Mutations in a nanobody against a tail fiber assembly protein

The target is a tail fiber assembly protein from Enterobacteriaceae: MVNIKNFTPGNPKTPEQLELANKHRVLFLFSEDGQEWYEAQKQFAADTIKFSYDSDGVIRSISRDVSALWPVNMSVAEVADTTANREWISAAAGGLMVRTL

The starting nanobody, numbered sequentially along its chain, is: QVQLVESGGGLVQAGGSLRLSCAASGFTYGILYMYWYRQAPGKEREWVAAISPYGGNPRYADSVKGRFTISRDNAKNTVYLQMNSLKPEDTAVYYCNVREPSLTGYQEQYWGQGTQVTVSA

Here is the predicted structure of the unmutated complex.
């Protein structure tokens, strides 16, 4: 189960990222262990439920499509798409953050 | 004013090819994560392909892998979907989708009006 902690806005680190930032106004997020968000998305399985959660552990967004998440000051995790996990996440979300199809 | 304009749809025989375009304008950030979705009559809208702002990470649904290629021209802020080896099952309205990021975590979603692709047997 992928769980990548604490994405925050950050400066470009690679030549490709620097070109994107300088030429094309691309905004980057980096996890606390240094992973870049667009690249980190590759780690998530296609058929899992992904969710972002804040520093208090509150789930703020849920999606089967990891690219639908923009985790500013949040962590991102995944779980298998089972009835039990869907129920657990709905109960744990607390708020009515958007459930994507 | 934010706009997404799809083009390139049409009628084609099975085994044929089409190239769709989506031109984006009016966004705060110039290069965005861009997506193709499709919706066949009576079915739910489904994801087809996506491309990151830097273009090095294209992703595809399993049903189109090896046949469809997503690419982008960042100078024109335009994304393309090259559809090869088309099947009748690919018949749908194809939609461009963009999600504009922010420093607050909110993402605004934008959709084009769609372009019809029809693949005859």
């Amino acid at each position: 189960m992928v769980n990548i902690k604490n994405f925050t806005p950050g400066n470009p680190k690679t030549p490709e990222q620097l070109e994107l930032a300088n030429k094309h106004r691309v905004l980057f997020l980096f996890s606390e262990d240094g992973q870049e968000w667009y690249e980190a998305q590759k780690q998530f399985a296609a058929d899992t439920i992904k969710f972002s959660y804040d520093s208090d552990g509150v789930i703020r967004s849920i999606s089967r499509d990891v690219s639908a998440l923009w985790p500013v000051n949040m962590s991102v995790a995944e779980v298998a798409d089972t009835t039990a996990n869907r129920e657990w996440i709905s109960a744990a979300a607390g708020g009515l953050m958007v459930r994507t199809l | 004013q934010v706009q997404l304009v799809e083009s390139g749809g049409g009628l084609v025989q099975a085994g044929g090819s089409l190239r769709l375009s989506c031109a984006a304008s009016g966004f705060t950030y110039g290069i965005l994560y861009m997506y193709w979705y499709r919706q066949a009559p009576g079915k739910e809208r489904e994801w087809v392909a996506a491309i990151s702002p830097y273009g090095g990470n294209p992703r595809y649904a399993d049903s189109v892998k090896g046949r469809f290629t997503i690419s982008r021209d960042n100078a024109k802020n335009t994304v393309y979907l090259q559809m090869n080896s088309l099947k009748p099952e690919d018949t749908a309205v194809y939609y461009c989708n963009v999600r504009e990021p922010s420093l607050t975590g909110y993402q605004e979603q934008y959709w084009g009006q769609g372009t019809q692709v029809t693949v005859s047997a």

Every structure and binding outcome described here comes from computational prediction, not from measurement.

Step 1. Alanine in place of Pro101, in the nanobody's CDR3, is predicted to diminish binding relative to the template, the best design so far and here the starting sequence. The proline rests against the target's Leu27 and Trp70, whereas the variant cannot be placed reliably. The ring probably supplies both a nonpolar surface and a rigid backbone.

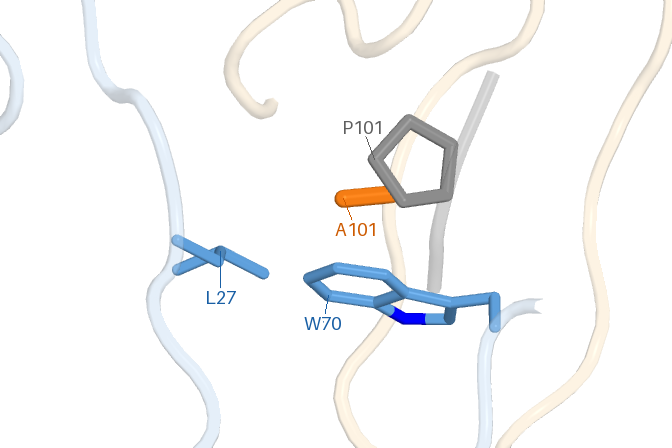
Alanine in place of Pro101 near Leu27 and Trp70, with the old side chain gray, the new one orange and target residues blue. The close-ups each come from a single predicted structure, whose polar contacts are dashed; the discussion ignores those that don't recur across predictions.

Step 2. Threonine in place of Ser52, in CDR2, leaves predicted binding essentially unchanged. Neither residue keeps a contact with the target. Around the target's His24, the nanobody gains a backbone hydrogen bond from Gly30 and loses packing from Ile31. The template keeps serine.

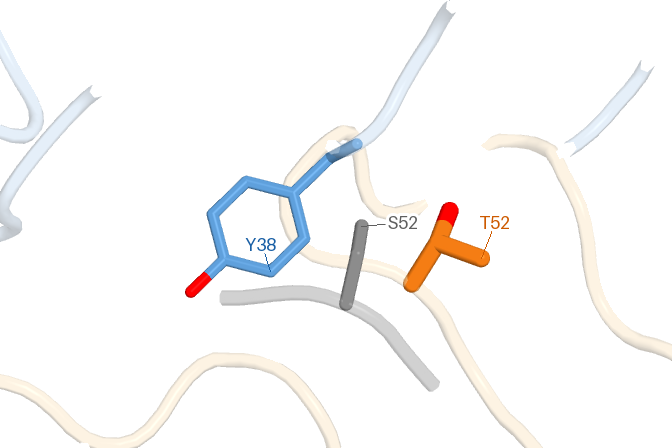
Threonine in place of Ser52, with the target's Tyr38.

Step 3. With leucine in place of Tyr33, in CDR1, binding is predicted to diminish. The tyrosine lies against the target's helical residues Tyr38 and Ser67 and hydrogen-bonds to Gln41. Leucine has neither the flat ring nor the hydroxyl, which may be why no dependable complex emerges.

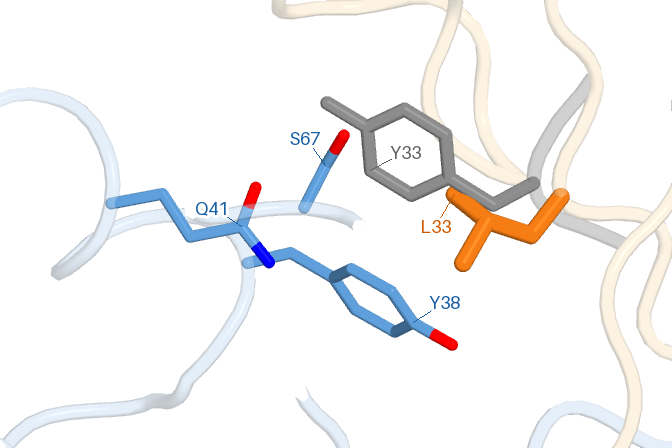
Leucine in place of Tyr33, overlaid on the template's pose by the target's Tyr38, Gln41 and Ser67.

Step 4. Valine in place of Gly105, in CDR3, is predicted to diminish binding. Glycine only grazes the target's Trp70 and Val72, yet with valine the docking becomes uncertain. The loop may need glycine's flexibility or lack room for a side chain.

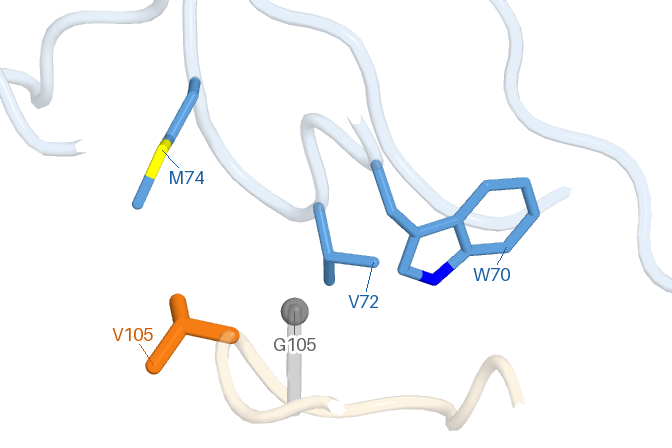
Valine in place of Gly105 near the target's Trp70, Val72 and Met74.

Step 5. Glycine in place of Ser102, in CDR3, is expected to diminish binding. The serine hydrogen-bonds through its backbone to the target's Trp70. Glycine could in principle do the same, so the variant's ill-defined position may reflect a loop too mobile to hold that bond.

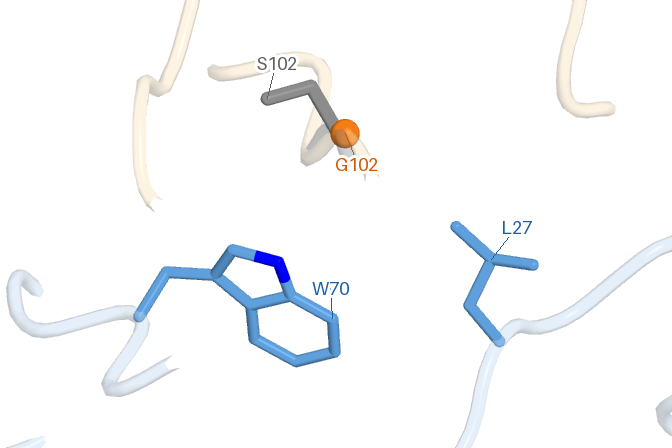
Glycine in place of Ser102 near the target's Leu27 and Trp70.

Step 6. Threonine in place of Tyr29 in CDR1, together with glycine in place of Pro101 in CDR3, is predicted to diminish binding. In the template, Tyr29 covers the target's Arg25 and Leu27, and Pro101 meets Leu27 and Trp70. Both mutations remove a ring from these target loops, and no reliable pose results. Their separate effects are unknown.

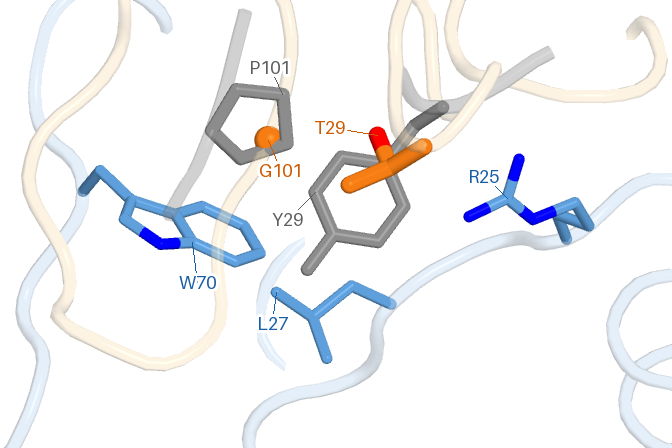
Threonine in place of Tyr29 and glycine in place of Pro101, overlaid on the template's pose by the target's Arg25, Leu27 and Trp70.

Step 7. For isoleucine in place of Tyr33 in CDR1 and aspartate in place of Pro101 in CDR3, the prediction is diminished binding. Isoleucine cannot reproduce the hydrogen bond to the target's Gln41, and aspartate puts a charge where proline meets its nonpolar Leu27 and Trp70. Either could account for the unsettled complex, and the template stands.

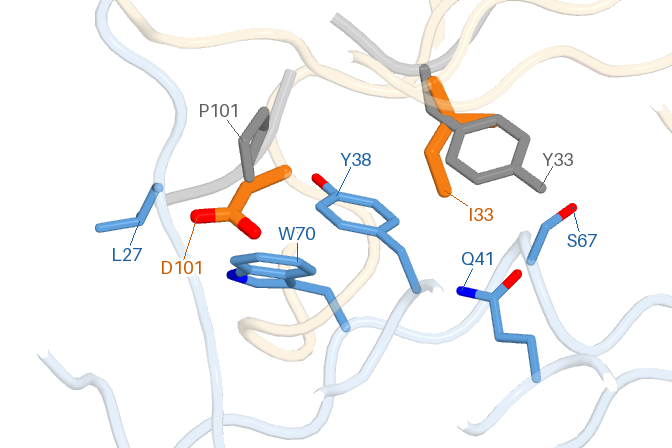
Isoleucine in place of Tyr33 and aspartate in place of Pro101, overlaid on the template's pose by the target's Leu27, Tyr38, Gln41 and Trp70.

Step 8. Tryptophan in place of Gln107, in CDR3, is predicted to diminish binding. Glutamine hydrogen-bonds to the backbone of the target's Ala68 while leaning on Trp70. The variant has no trustworthy placement, perhaps because a bulky indole cannot do both jobs as the slender amide does.

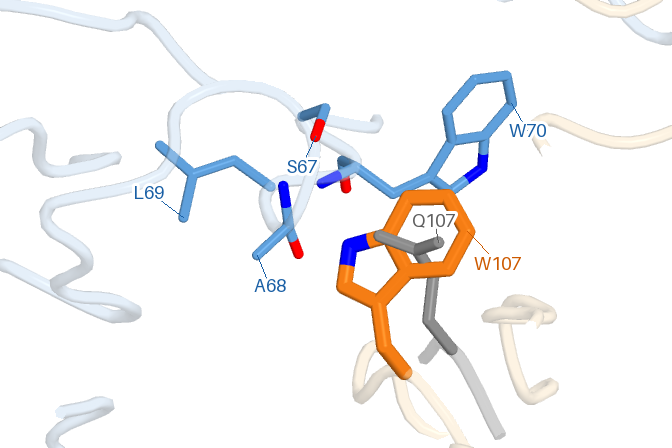
Tryptophan in place of Gln107, overlaid on the template's pose by the target's Ser67, Ala68, Leu69 and Trp70.

Step 9. Glutamate in place of Leu32 in CDR1, along with lysine in place of Gly55 in CDR2, is predicted to boost binding. Neither original residue touches the target consistently. Glu32 now lies against the target's Tyr38 and Trp70, and Lys55 against its oppositely charged Glu39. These additions seem to outweigh the nanobody's lost contacts, from Ile31 to His24, Tyr35 to Ser67 (packing only) and Tyr54 to Glu36 (a hydrogen bond). This step cannot divide the credit, and both mutations enter the template.

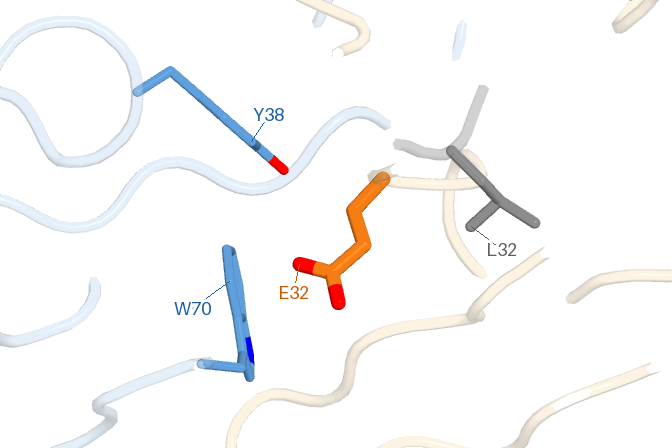
Glutamate in place of Leu32 near the target's Tyr38 and Trp70.

Step 10. With phenylalanine in place of Pro53, in CDR2, binding is predicted to get a boost. Proline contacts the target's Val26 and Tyr38, while phenylalanine has no lasting partner, so the benefit is probably indirect, through a reshaped loop. The nanobody's Lys55 now forms a salt bridge with the target's Glu39, though close to the like-charged Lys42. Its Gly30 gains a backbone hydrogen bond to His24, and its Tyr54 lets go of Gln17 and Glu36. Phe53 joins the template.

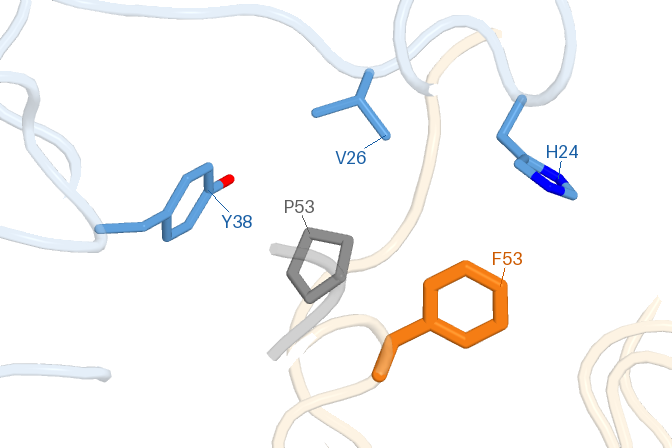
Phenylalanine in place of Pro53 near the target's His24, Val26 and Tyr38.

Step 11. Phenylalanine in place of Tyr29 and serine in place of Glu32, both in CDR1, are together predicted to diminish binding. Phe29 preserves the packing on the target's Leu27, and Ser32 stays against its Tyr38 and even adds a hydrogen bond. The contacts do not explain the decline, and neither mutation is kept.

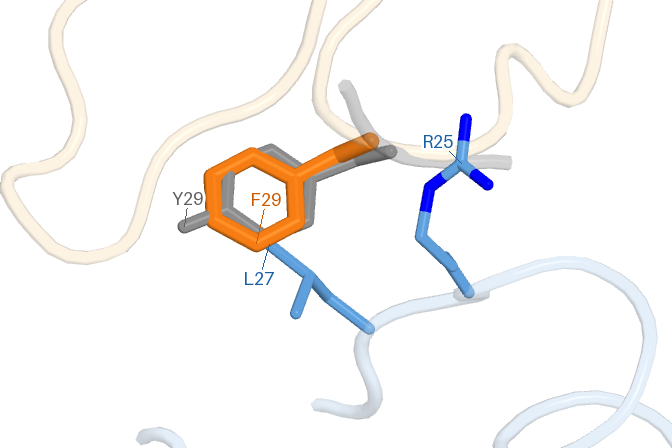
Phenylalanine in place of Tyr29 near the target's Arg25 and Leu27.

Step 12. Tryptophan in place of Gly30 in CDR1, combined with tyrosine in place of Pro101 in CDR3, is predicted to diminish binding sharply. In the template, Gly30 makes backbone-to-backbone hydrogen bonds with the target's His24 and Arg25, and Pro101 sits on Trp70. The variant does not dock convincingly. A large ring could obstruct the close backbone approach, but the loss of proline may also be responsible.

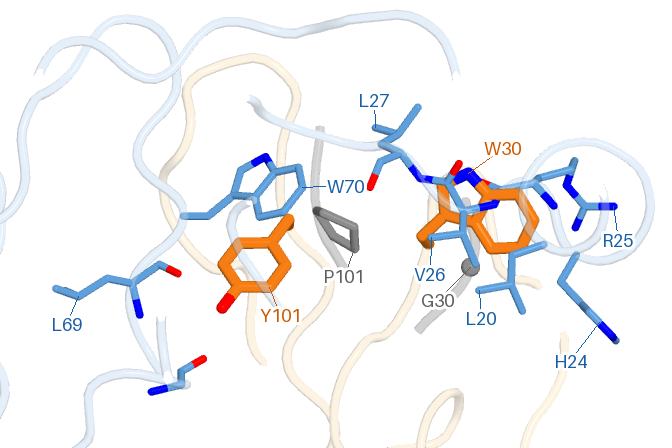
Tryptophan in place of Gly30 and tyrosine in place of Pro101, overlaid on the template's pose by the target's His24, Arg25, Leu27 and Trp70.

Step 13. Tyrosine in place of Gly105, in CDR3, is expected to diminish binding greatly. Glycine's light touch on the target's Trp70 and Val72 gives way to an uncertain pose, as it does with valine. Both results suggest that this position needs to stay small or flexible.

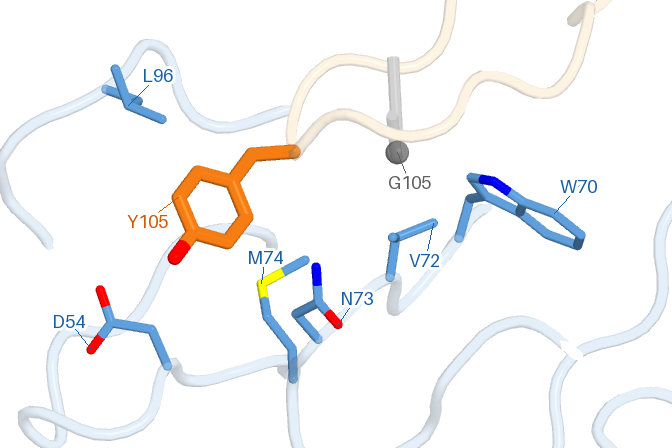
Tyrosine in place of Gly105 near the target's Trp70, Val72 and Met74.

Step 14. With threonine in place of Tyr54, in CDR2, predicted binding is severely diminished. The tyrosine spans a largely nonpolar patch formed by the target's helical Leu20 and His24 and the loop residue Val26. Threonine is probably too short to cover it, and the variant finds no clear position.

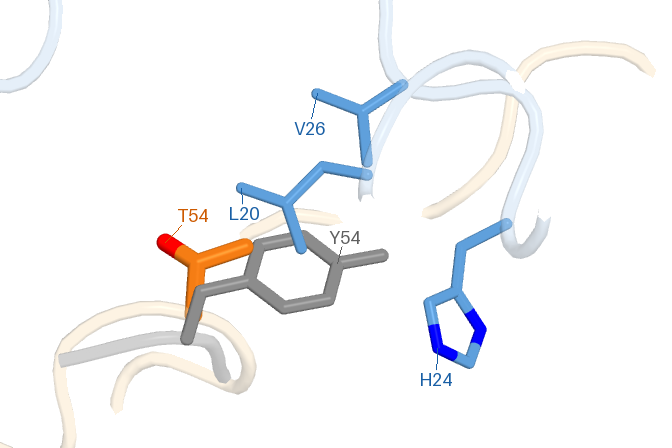
Threonine in place of Tyr54, overlaid on the template's pose by the target's Leu20, His24 and Val26.

Step 15. Glycine in place of Lys55, restoring the original CDR2 residue, is predicted to diminish binding. The salt bridge to the target's Glu39 disappears. The nanobody also loses Tyr33's packing on Gln41 and Gln107's hydrogen bond to Ala68, although its Pro101 regains Leu27. This isolates a contribution from lysine, whose attraction to Glu39 appears to outweigh any repulsion from the target's Lys42.

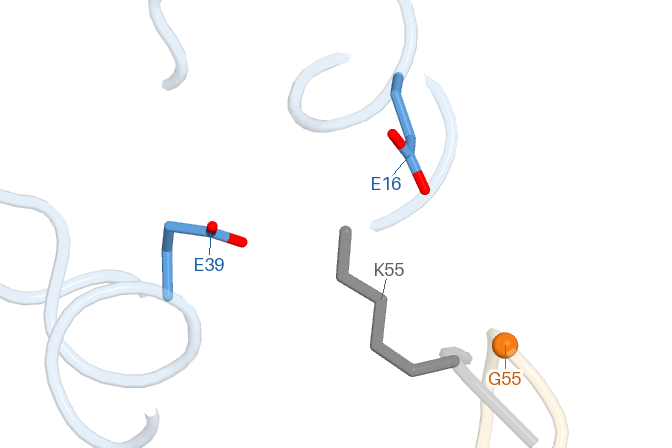
Glycine in place of Lys55 near the target's Glu16 and Glu39.

Step 16. Lysine in place of Glu32, in CDR1, is predicted to diminish binding by a wide margin. Both residues lie against the target's Tyr38, so that contact cannot explain the difference. The nanobody's Phe27 loses its backbone hydrogen bond to Arg25 and its Tyr33 no longer packs on Gln41, while Pro101 picks up Leu27 and Lys55 is no longer close to Lys42. The reversed charge may disturb how CDR1 sits, so the template retains glutamate.

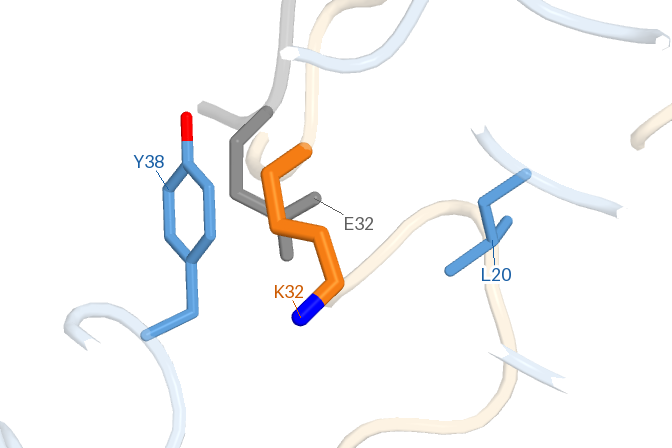
Lysine in place of Glu32 near the target's Leu20 and Tyr38.

Step 17. Glycine in place of Ser102, now in the current template's CDR3, is predicted to diminish binding markedly. Serine still supplies the backbone hydrogen bond to the target's Trp70, and the variant again cannot be positioned with confidence. The repeat supports the idea that serine steadies this loop.

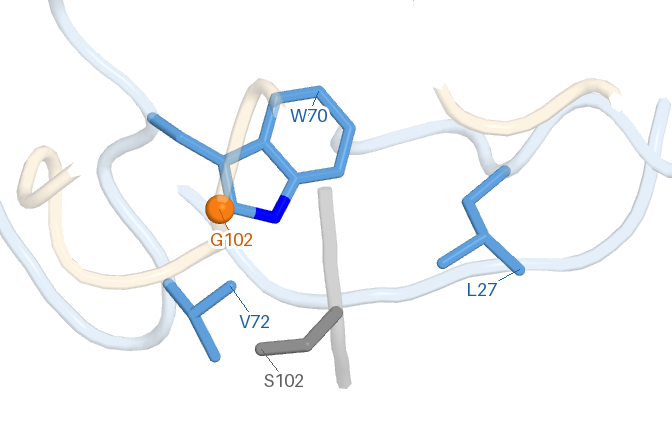
Glycine in place of Ser102, overlaid on the template's pose by the target's Leu27, Trp70 and Val72.

Step 18. Threonine in place of Asn97, at the base of CDR3, is predicted to boost binding. Neither residue holds a contact with the target, so the interface offers no explanation. Threonine's branched side chain might better support the start of the loop, and it is carried forward.

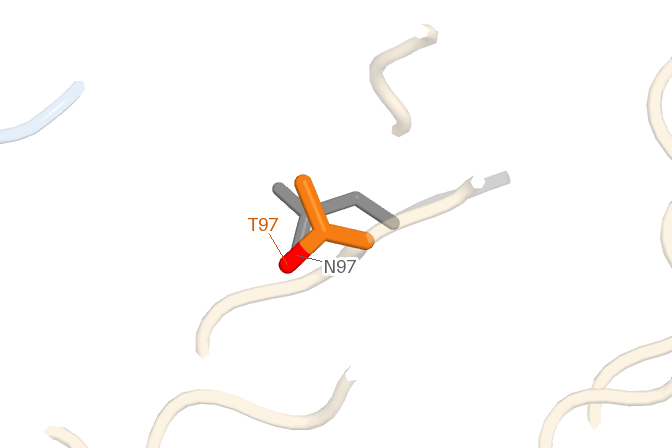
Threonine in place of Asn97, with no target residue near enough to show.

The best design overall comes from step 18 and carries Glu32, Phe53, Lys55 and Thr97. It is predicted to bind far better than the starting nanobody, with moderate confidence in the modelled interface.

Its sequence is: QVQLVESGGGLVQAGGSLRLSCAASGFTYGIEYMYWYRQAPGKEREWVAAISFYKGNPRYADSVKGRFTISRDNAKNTVYLQMNSLKPEDTAVYYCTVREPSLTGYQEQYWGQGTQVTVSA

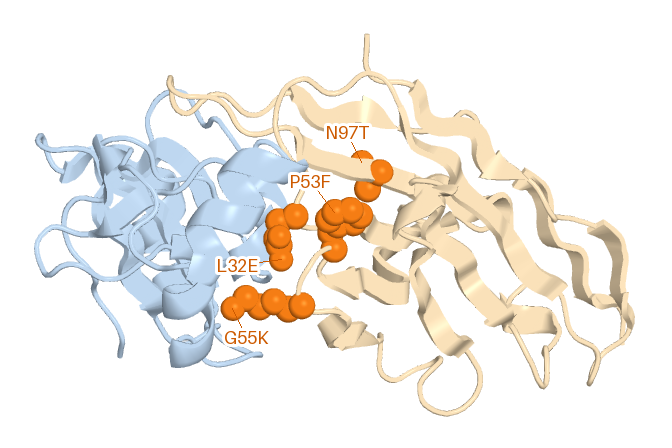
The final complex, with the target pale blue, the nanobody pale orange and side chains that differ from the start as orange spheres.

Against this target, the predictions favor aromatic side chains on the helices: nanobody Tyr33 against Tyr38, Gln41 and Ser67, and nanobody Tyr54 over Leu20, His24 and Val26. They also favor glutamate at position 32 beside the target's Tyr38 and lysine at 55 opposite its Glu39. The nanobody's Tyr35 and Arg59 add polar contacts to Ser67, and Arg59 a salt bridge to Asp65, though neither is varied here.

Along the target's loops, the predictions favor close backbone contact. The CDR1 backbone bonds to His24 and Arg25, while the nanobody's Tyr29 and Leu103 cover Leu27. Around the target's Trp70, the preferred CDR3 has a rigid Pro101, a backbone bond from Ser102, a minimal Gly105 and a slim, polar Gln107. Phe53 and Thr97 are favored without steady target contacts of their own.

The changes the predictions disfavor are replacing the tyrosines at 33 or 54 with smaller residues, putting a positive charge at 32, giving up Pro101 or Ser102, and adding bulk at 105 or 107.